Client: How does an antibody grip a greasy patch surrounded by both positive and negative charges? That is the problem posed by this site on a Bacteroidota thioesterase.

Target: MIEHSLNIRVPYADTDPMGFVHHANYVRYFENGRAELFRAFGLNYKDIEESGIQMPVLSMQVKFLNPAFYDDLLTVKTFIREEPRVRVKFEYETYNQHGLLLNTAEIVLCFMKKETKKACFPPENVRKIISELFQK

Starting Fv: VH: EVKLEESGGGLVQPGGSMKLSCAASGFDLDEYPMNWVRQSPEKGLEWVAEILNDSKYPAIYYAESVKERFTILRDDSKSSVYLQMNSLRAEDTGIYYCSRSDIDEELFVLIGMDVWGAGTTVTVSS VL: DIQMTQSPTSLSASVGETVTITCRTSENVDDEVTWYQQKQGKSPQVLVYNADNLFDGVPSRFSGSGSGTQYSLKINSLQPEDFGTYYCQHDYRPPFTFGGGTKLEIK

Modelled complex:
């Protein structure tokens, strides 16, 4: 199991007229979380795309439990629990500064060849890094 | 036509060694993970090993029962996959199949093993 | 290891009947189950993948269903060429274990 935590300070621009973080902004927070998880382990999306591989989102599920507000300090925990093959499943837990669970999410991506738009197995650079982490 | 053909089976004594070969034709081997699967009357089908389709350091997975005794290898330039079997035991007796793993490229899901060879028989007996 | 429990172990049926074979997994495999047919003296062939997708060239009388830990293969209106042994396998994580098989015999 692979895990990474990202801290996000909620700006005023992310809140709606009710003062809550608008649910759409969590999609951006989750994307930042998985990007930083990859970066923490020496992998970034730029290098994957330069190798001719894209990682589109196939599905997303979010359960909203408690609201977040302007200036909250969120901790977005991002997990990969199974070694990816064609699909990679990211799981998320978002907490506020008081340790309250705000939401959970499951986002499934796949590996796709940019030129053909066809599914593929993970590229060698991704798999080598991820396989080593799962074999620890 | 897409084909896999295994060879190298036969009779071997317990503790002995044997190398199986799998020749691929009709497709580019370097695009697919490859497997060995064995079959016996006692256990039915048993997955043995998988080697992924990387160019340098392919990921390799083994069944626990063969780990550290068997080595899966691929040579994409010869369109071939191999299984080196050492320290053979009676329970390794069976028909050994080579198979190709595939993906449904439009649904983004695994198909499993869409191409199989006819198998080669390994008998481990005194 | 994920265990695949296949039932029944054997099944006798007549041409034209409908049969169902089940496969239970020891843990959730996220629909990553493939069904194979093996005719006597032949190697296995894919029938259904990812629980419910019919492989190209497989007759529409075959269908798969299930989720989580329980999966089924259904054969409607059995034909003489359908007799043989059927295996389920998960594709979720190594080792990629098979079920014990179901031998389908003519009655």
């Amino acid at each position: 199991m692979i895990e990474h935590s990202l801290n996000i300070r909620v700006p005023y621009a992310d809140t709606d007229p009710m003062g809550f973080v608008h649910h759409a902004n969590y999609v951006r927070y989750f994307e930042n979380g998985r990007a930083e998880l990859f970066r923490a382990f020496g992998l970034n999306y730029k290098d994957i795309e330069e190798s001719g591989i894209q990682m589109p989102v196939l599905s997303m599920q979010v359960k909203f439990l408690n609201p977040a507000f302007y200036d909250d300090l969120l901790t977005v925990k991002t997990f990969i629990r199974e070694e990816p093959r064609v699909r990679v499943k990211f799981e998320y837990e978002t907490y506020n500064q008081h340790g309250l669970l705000l939401n959970t999410a499951e986002i499934v991506l796949c590996f796709m060849k940019k030129e053909t738009k066809k599914a593929c197995f993970p590229p060698e650079n991704v798999r080598k890094i991820i396989s080593e982490l799962f074999q620890k | 036509e897409v084909k896999l053909e295994e060879s190298g089976g036969g009779l071997v004594q317990p503790g002995g060694s044997m190398k199986l070969s799998c020749a691929a034709s009709g497709f580019d081997l370097d695009e697919y993970p490859m497997n060995w699967v064995r079959q016996s009357p006692e256990k039915g089908l048993e997955w043995v090993a998988e080697i992924l389709n990387d160019s340098k350091y392919p990921a390799i997975y083994y069944a626990e029962s063969v780990k550290e005794r068997f080595t899966i290898l691929r040579d994409d330039s010869k369109s071939s996959v191999y299984l080196q079997m050492n320290s053979l035991r009676a329970e390794d007796t069976g028909i050994y199949y080579c198979s190709r793993s595939d993906i449904d490229e439009e649904l983004f899901v695994l198909i499993g093993m869409d191409v199989w060879g006819a198998g080669t028989t390994v008998t481990v007996s005194s | 290891d994920i265990q695949m429990t296949q039932s029944p172990t054997s099944l006798s049926a007549s041409v034209g009947e409908t049969v169902t074979i089940t496969c239970r997994t020891s843990e959730n495999v996220d629909d990553e189950v493939t069904w194979y047919q093996q005719k006597q003296g032949k190697s296995p062939q894919v029938l259904v993948y990812n629980a419910d997708n019919l492989f190209d060239g497989v007759p529409s009388r075959f269908s798969g269903s299930g989720s989580g830990t329980q999966y089924s293969l259904k054969i409607n209106s059995l034909q003489p060429e359908d007799f043989g042994t059927y295996y389920c396998q998960h594709d979720y994580r190594p080792p990629f274990t098979f079920g014990g098989g179901t031998k389908l015999e003519i009655k």

Consultant: It has to cover the nonpolar surface while leaving each charge a partner or access to water. All structures and outcomes here are computed, not measured. H: and L: mark the binder's heavy and light chains, and unprefixed residues are the target's. Numbering runs sequentially along each chain.

Client: The first round makes L:E32A and L:P94F, where neither original residue keeps hold of the target. Evaluate their effect on affinity.

Consultant: Predicted affinity increases, and this becomes the current lead. Neither new residue makes a steady contact, although H:Tyr61 now rests against Gln135. The contacts don't clearly explain the gain, and neither replacement can be credited alone.

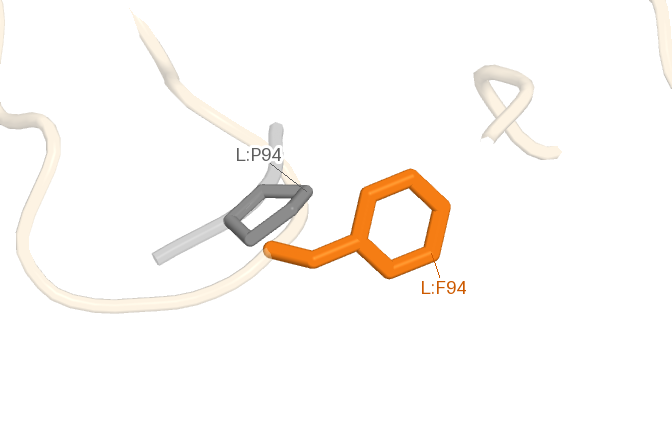
L:P94F, with the old side chain gray and the new orange; target residues, blue in close-ups, are too distant to appear. Only one of the repeated predictions is pictured each time, with dashes for its possible hydrogen bonds; the description keeps to bonds found in a majority of the models.

Client: H:Leu107 hydrogen-bonds to Arg87 through its backbone, and H:Leu110 lies against Arg85, Val86 and Phe121. Any binding benefit from H:L107V with H:L110M?

Consultant: No predicted benefit, no harm, so the lead stays. Those contacts survive, and H:Tyr57 picks up Lys128. Both positions seem to tolerate a similar nonpolar side chain.

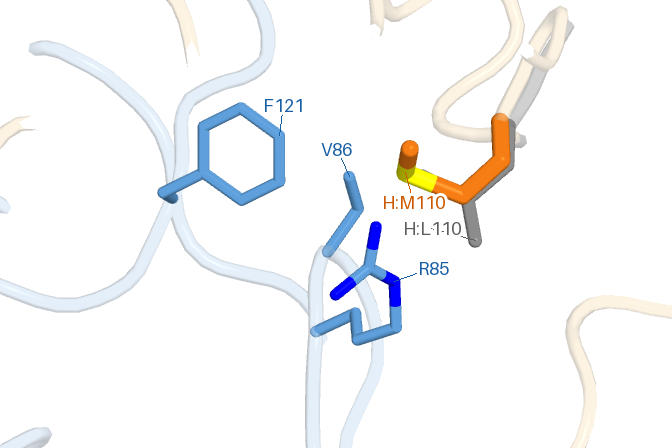
H:L110M beside Arg85, Val86 and Phe121.

Client: L:Asp30 forms a salt bridge with Lys89, while L:Ala32 has no regular partner. Does L:D30F with L:A32D compromise binding relative to the current lead?

Consultant: Yes, it compromises predicted binding, and both are dropped. L:Phe30 only grazes Lys89, and L:Asp32 finds no partner. The lost bridge is the likely cost, which an acid two positions along doesn't repay.

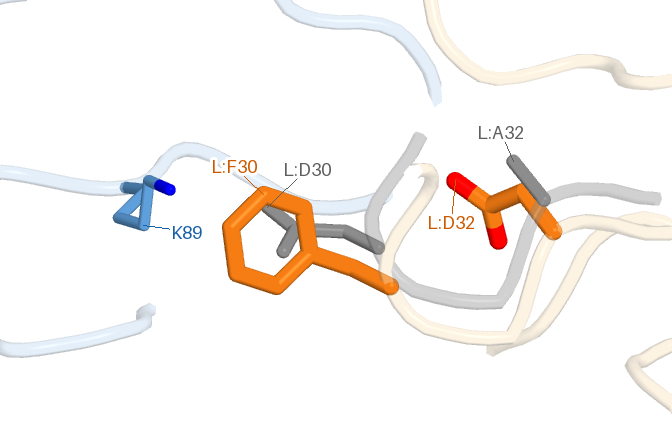
L:D30F and L:A32D, shown with Lys89.

Client: H:Lys56 just brushes Glu124, and H:Glu106 has no lasting contact. What do H:K56Y and H:E106L do to affinity?

Consultant: Computed affinity decreases, so the lead stands. The backbone of H:Tyr56 bonds to Glu124, but that of H:Tyr57 stops doing so. H:Leu106 makes no steady contact. Leaving a greasy side chain unpartnered may cost something, though the contacts don't settle the cause.

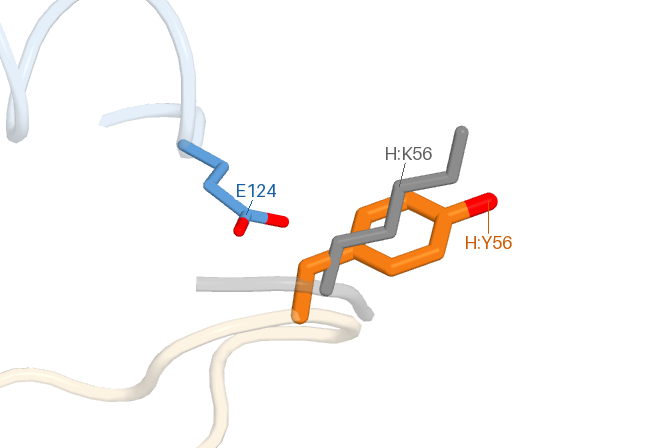
H:K56Y beside Glu124.

Client: H:Glu105 lies along Lys118, forms a salt bridge with it, and bonds backbone to backbone with Ala119. L:Asp52 has no steady partner. Any benefit from H:E105D with L:D52N?

Consultant: Neither benefit nor harm is predicted, and the pair isn't kept. The shorter H:Asp105 loses the bridge but still touches Lys118 and bonds to Ala119's backbone. L:Asn52 stays unengaged, and H:Tyr61 leaves Gln135. This particular bridge appears dispensable.

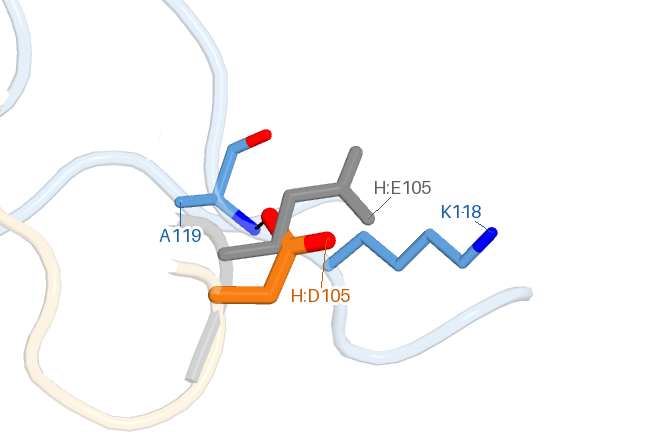
H:E105D with Lys118 and Ala119.

Client: So H:Glu105 still holds Lys118 and Ala119, while L:Arg93 sits against Glu82 in a salt bridge. Does H:E105Q with L:R93Y compromise binding?

Consultant: Yes, modelled binding suffers, and the lead is unchanged. H:Gln105 touches both partners and bonds to Ala119's backbone, but L:Tyr93 loses Glu82. The binder shifts, and H:Tyr61 no longer nestles against Glu83 or Gln135. Losing the arginine's charge pair is a plausible cause, though it isn't isolated.

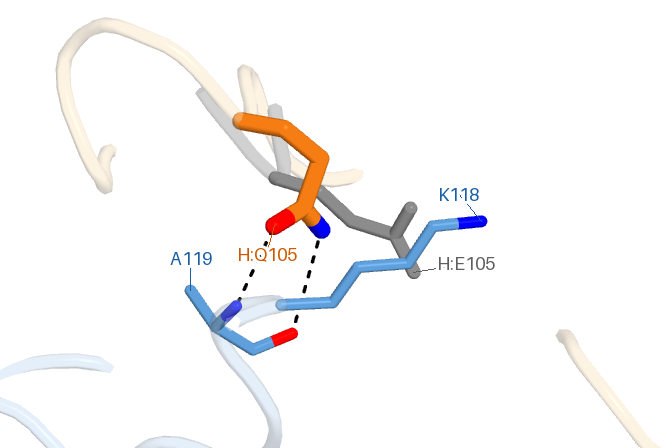
H:E105Q with Lys118 and Ala119.

Client: H:Phe108 sits among Leu58, Cys110, Met112 and Ala119, its backbone bonded to Arg87. L:Asp30 pairs with Lys89. Evaluate H:F108L with L:D30P.

Consultant: Predicted affinity falls sharply, and both are discarded. The binder can't be placed reliably, so there are no new contacts to read. Leucine may underfill the nonpolar patch, while proline removes a charge and constrains its loop. Either could be responsible.

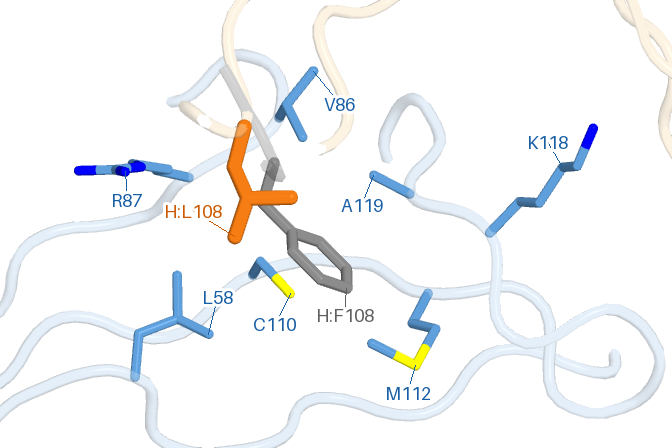
H:F108L amid Leu58, Arg87, Cys110, Met112 and Ala119.

Client: H:Glu50 makes a salt bridge with Arg85, and H:Glu106 remains unpartnered. Any benefit from H:E50D with H:E106Q?

Consultant: No expected gain or loss, so the lead remains. H:Asp50 keeps the bridge, suggesting that either acid can reach. H:Gln106 skims Lys118. Elsewhere, H:Pro33 gains Arg85, while H:Asp54 and H:Tyr57 give up contacts with Glu124.

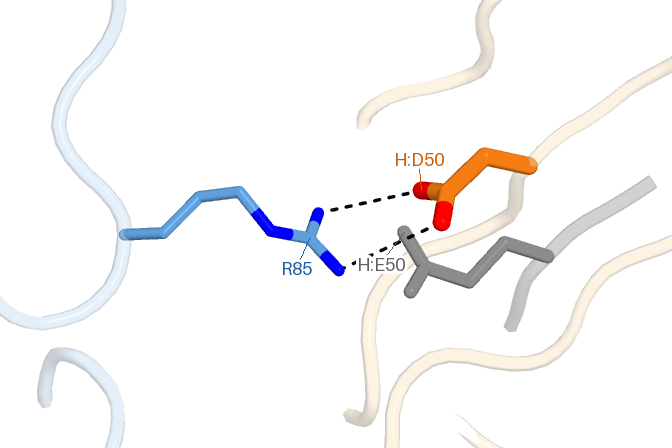
H:E50D beside Arg85.

Client: H:Ser55 hydrogen-bonds to Glu124, and H:Glu105 has its Lys118 bridge and Ala119 backbone bond. Does H:S55G with H:E105D compromise binding?

Consultant: No, it's a predicted improvement, and both replacements join the current lead. H:Gly55 has no steady contact, and H:Asp105 simply leans on Lys118. However, H:Leu52 now meets Phe121, H:Asn53 meets Arg127, and the backbone of H:Ile60 bonds to Gln135. H:Asp54 loses its Arg127 bridge but also escapes the like charge of Glu124. Since H:E105D was part of a neutral pair earlier, glycine may be letting the CDR-H2 loop settle better, but no variant tests it alone.

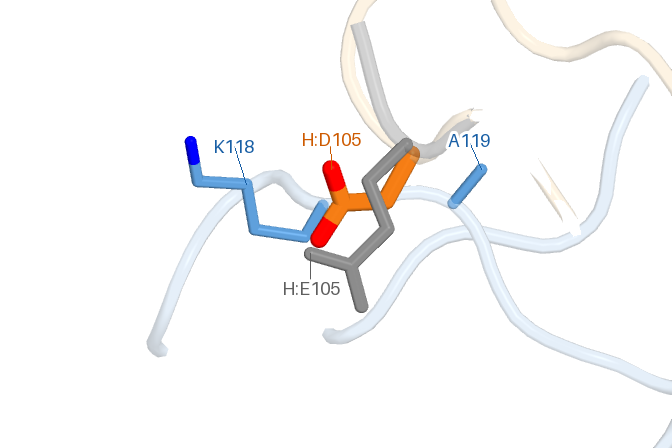
H:E105D beside Lys118 and Ala119.

Client: In this lead, neither H:Asp30 nor H:Lys56 steadily touches the target. Evaluate the effect of H:D30S with H:K56D.

Consultant: There is no discernible effect on predicted affinity, and neither is carried forward. H:Asp56 bonds to Glu124 through its backbone. Arg127 trades H:Leu52 and H:Asn53 for H:Asp54, H:Tyr57 and H:Ala59, an exchange that may roughly cancel out.

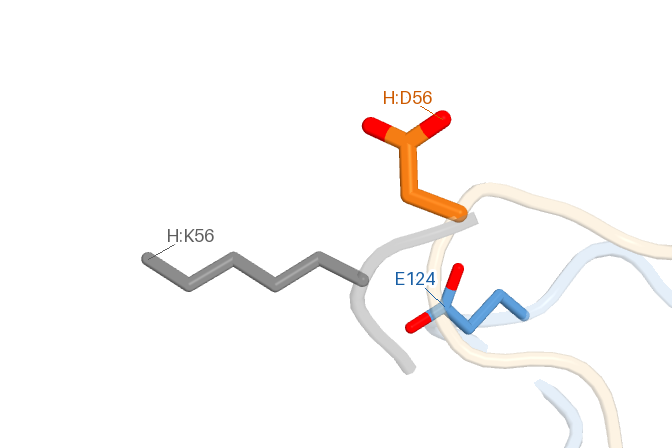
H:K56D near Glu124, with the old binder overlaid on the new pose.

Client: H:Asp105 rests on Lys118, and L:Phe94 by now lies against Arg85. Any benefit from H:D105F with L:F94L?

Consultant: None. The pair is a large predicted liability and is rejected. H:Phe105 touches Lys118 and Ala119, but L:Leu94 hardly reaches Arg85, and H:Ile60 loses its bond to Gln135. A flat ring may suit arginine's flat charged group better than leucine does, and a polar residue may be preferable beside Lys118. This round can't separate those effects.

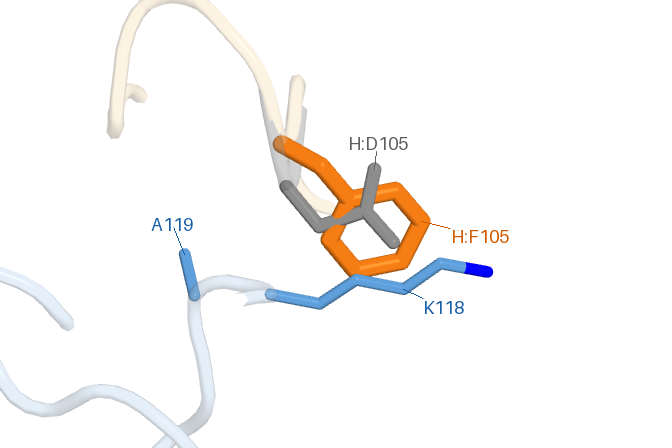
H:D105F with Lys118 and Ala119.

Client: H:Asn53 touches and hydrogen-bonds to Arg127, and L:Arg93 pairs with Glu82. Does H:N53E with L:R93Y compromise binding?

Consultant: Yes, severely in the prediction, so the lead holds. Instead of pairing with Arg127, H:Glu53 ends up against Glu124, acid beside acid. L:Tyr93 makes only glancing contact with Glu82. Added repulsion and lost attraction probably combine.

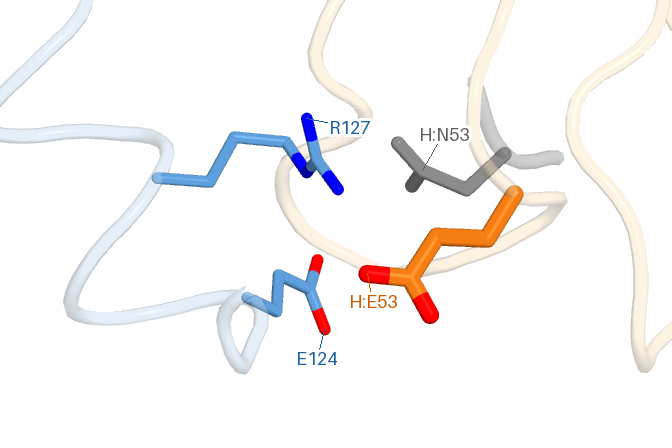
H:N53E with Glu124 and Arg127.

Client: H:Pro33 sits against Phe121, and L:Phe96 against Arg85. How do H:P33Y and L:F96H affect affinity?

Consultant: Modelled affinity decreases, and neither is kept. H:Tyr33 reaches both Phe121 and Arg85, but L:His96 scarcely meets Arg85. L:Arg93 loses Glu82, and H:Asn53 sits less closely against Arg127, although H:Glu31 gains a bridge to Lys113. The bulkier tyrosine or the more polar histidine may disturb the fit around Arg85.

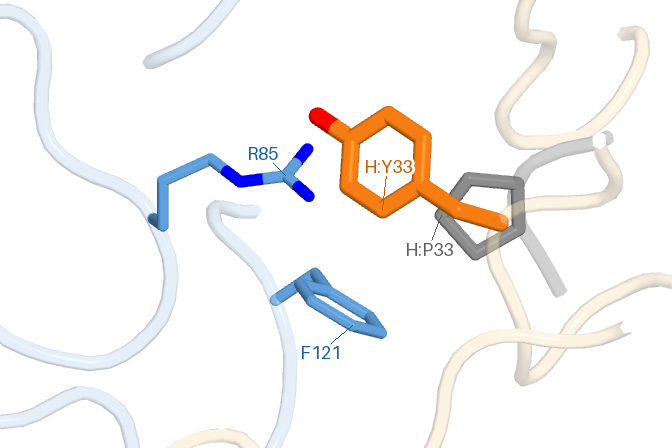
H:P33Y with Arg85 and Phe121.

Client: H:Phe108 covers the patch around Leu58 and Met112, and L:Arg93 bridges to Glu82. Any benefit from H:F108L with L:R93Y?

Consultant: None. Predicted binding is far worse, with no dependable placement of the binder, and the pair is dropped. Both rounds containing H:F108L end this way, whereas the other L:R93Y variants retain a pose. That points to the phenylalanine as an anchor, although it is never replaced alone.

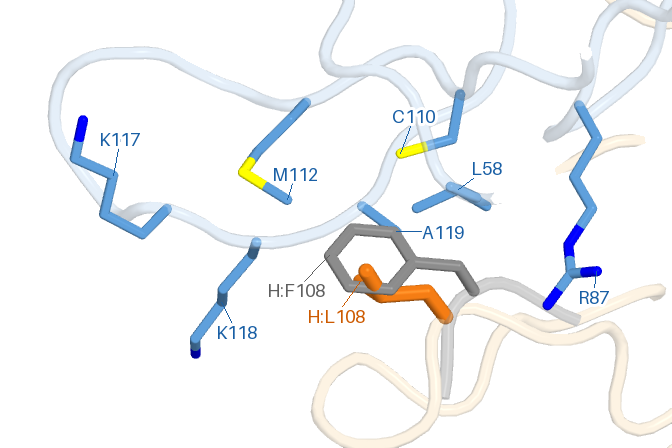
H:F108L among Leu58, Arg87, Cys110, Met112 and Ala119.

Client: Which design comes out best overall?

Consultant: The lead from round nine, carrying L:E32A, L:P94F, H:S55G and H:E105D. It is predicted to bind better than the start, with moderate confidence in its modelled interface.

Final Fv: VH: EVKLEESGGGLVQPGGSMKLSCAASGFDLDEYPMNWVRQSPEKGLEWVAEILNDGKYPAIYYAESVKERFTILRDDSKSSVYLQMNSLRAEDTGIYYCSRSDIDDELFVLIGMDVWGAGTTVTVSS VL: DIQMTQSPTSLSASVGETVTITCRTSENVDDAVTWYQQKQGKSPQVLVYNADNLFDGVPSRFSGSGSGTQYSLKINSLQPEDFGTYYCQHDYRFPFTFGGGTKLEIK

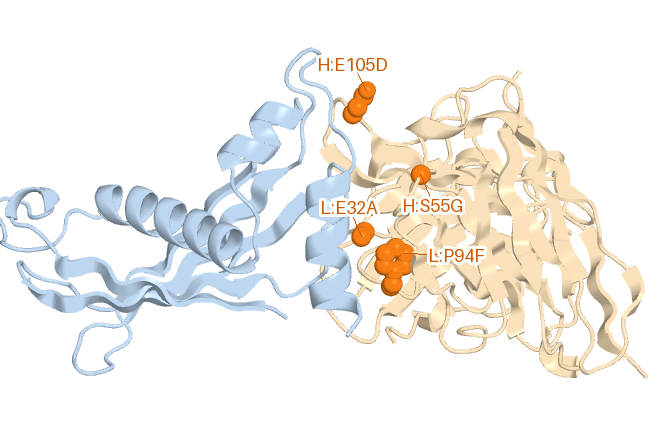
The whole final complex, with the target pale blue, the binder pale orange and side chains that differ from the start as orange spheres.

Client: What does this target want from a binder?

Consultant: The predictions favor a nonpolar CDR-H3 core, with aromatic H:Phe108 over Leu58, Cys110, Met112 and Ala119. Val86 and Phe121 are covered by H:Ile103, which is never varied, and by leucine or methionine at H:110.

Around that core, they favor matched charges: either acid at H:50 for Arg85, L:Asp30 for Lys89 and L:Arg93 for Glu82. They also favor phenylalanines at L:94 and L:96 against Arg85, neutral H:Asn53 bonding to Arg127, and glycine at H:55 together with aspartate at H:105, which needs no salt bridge to Lys118.

They disfavor shrinking the aromatic anchor, swapping those charged residues for rings, and pushing an acidic side chain against Glu124. Because every replacement comes with a partner, each single-position preference remains an inference.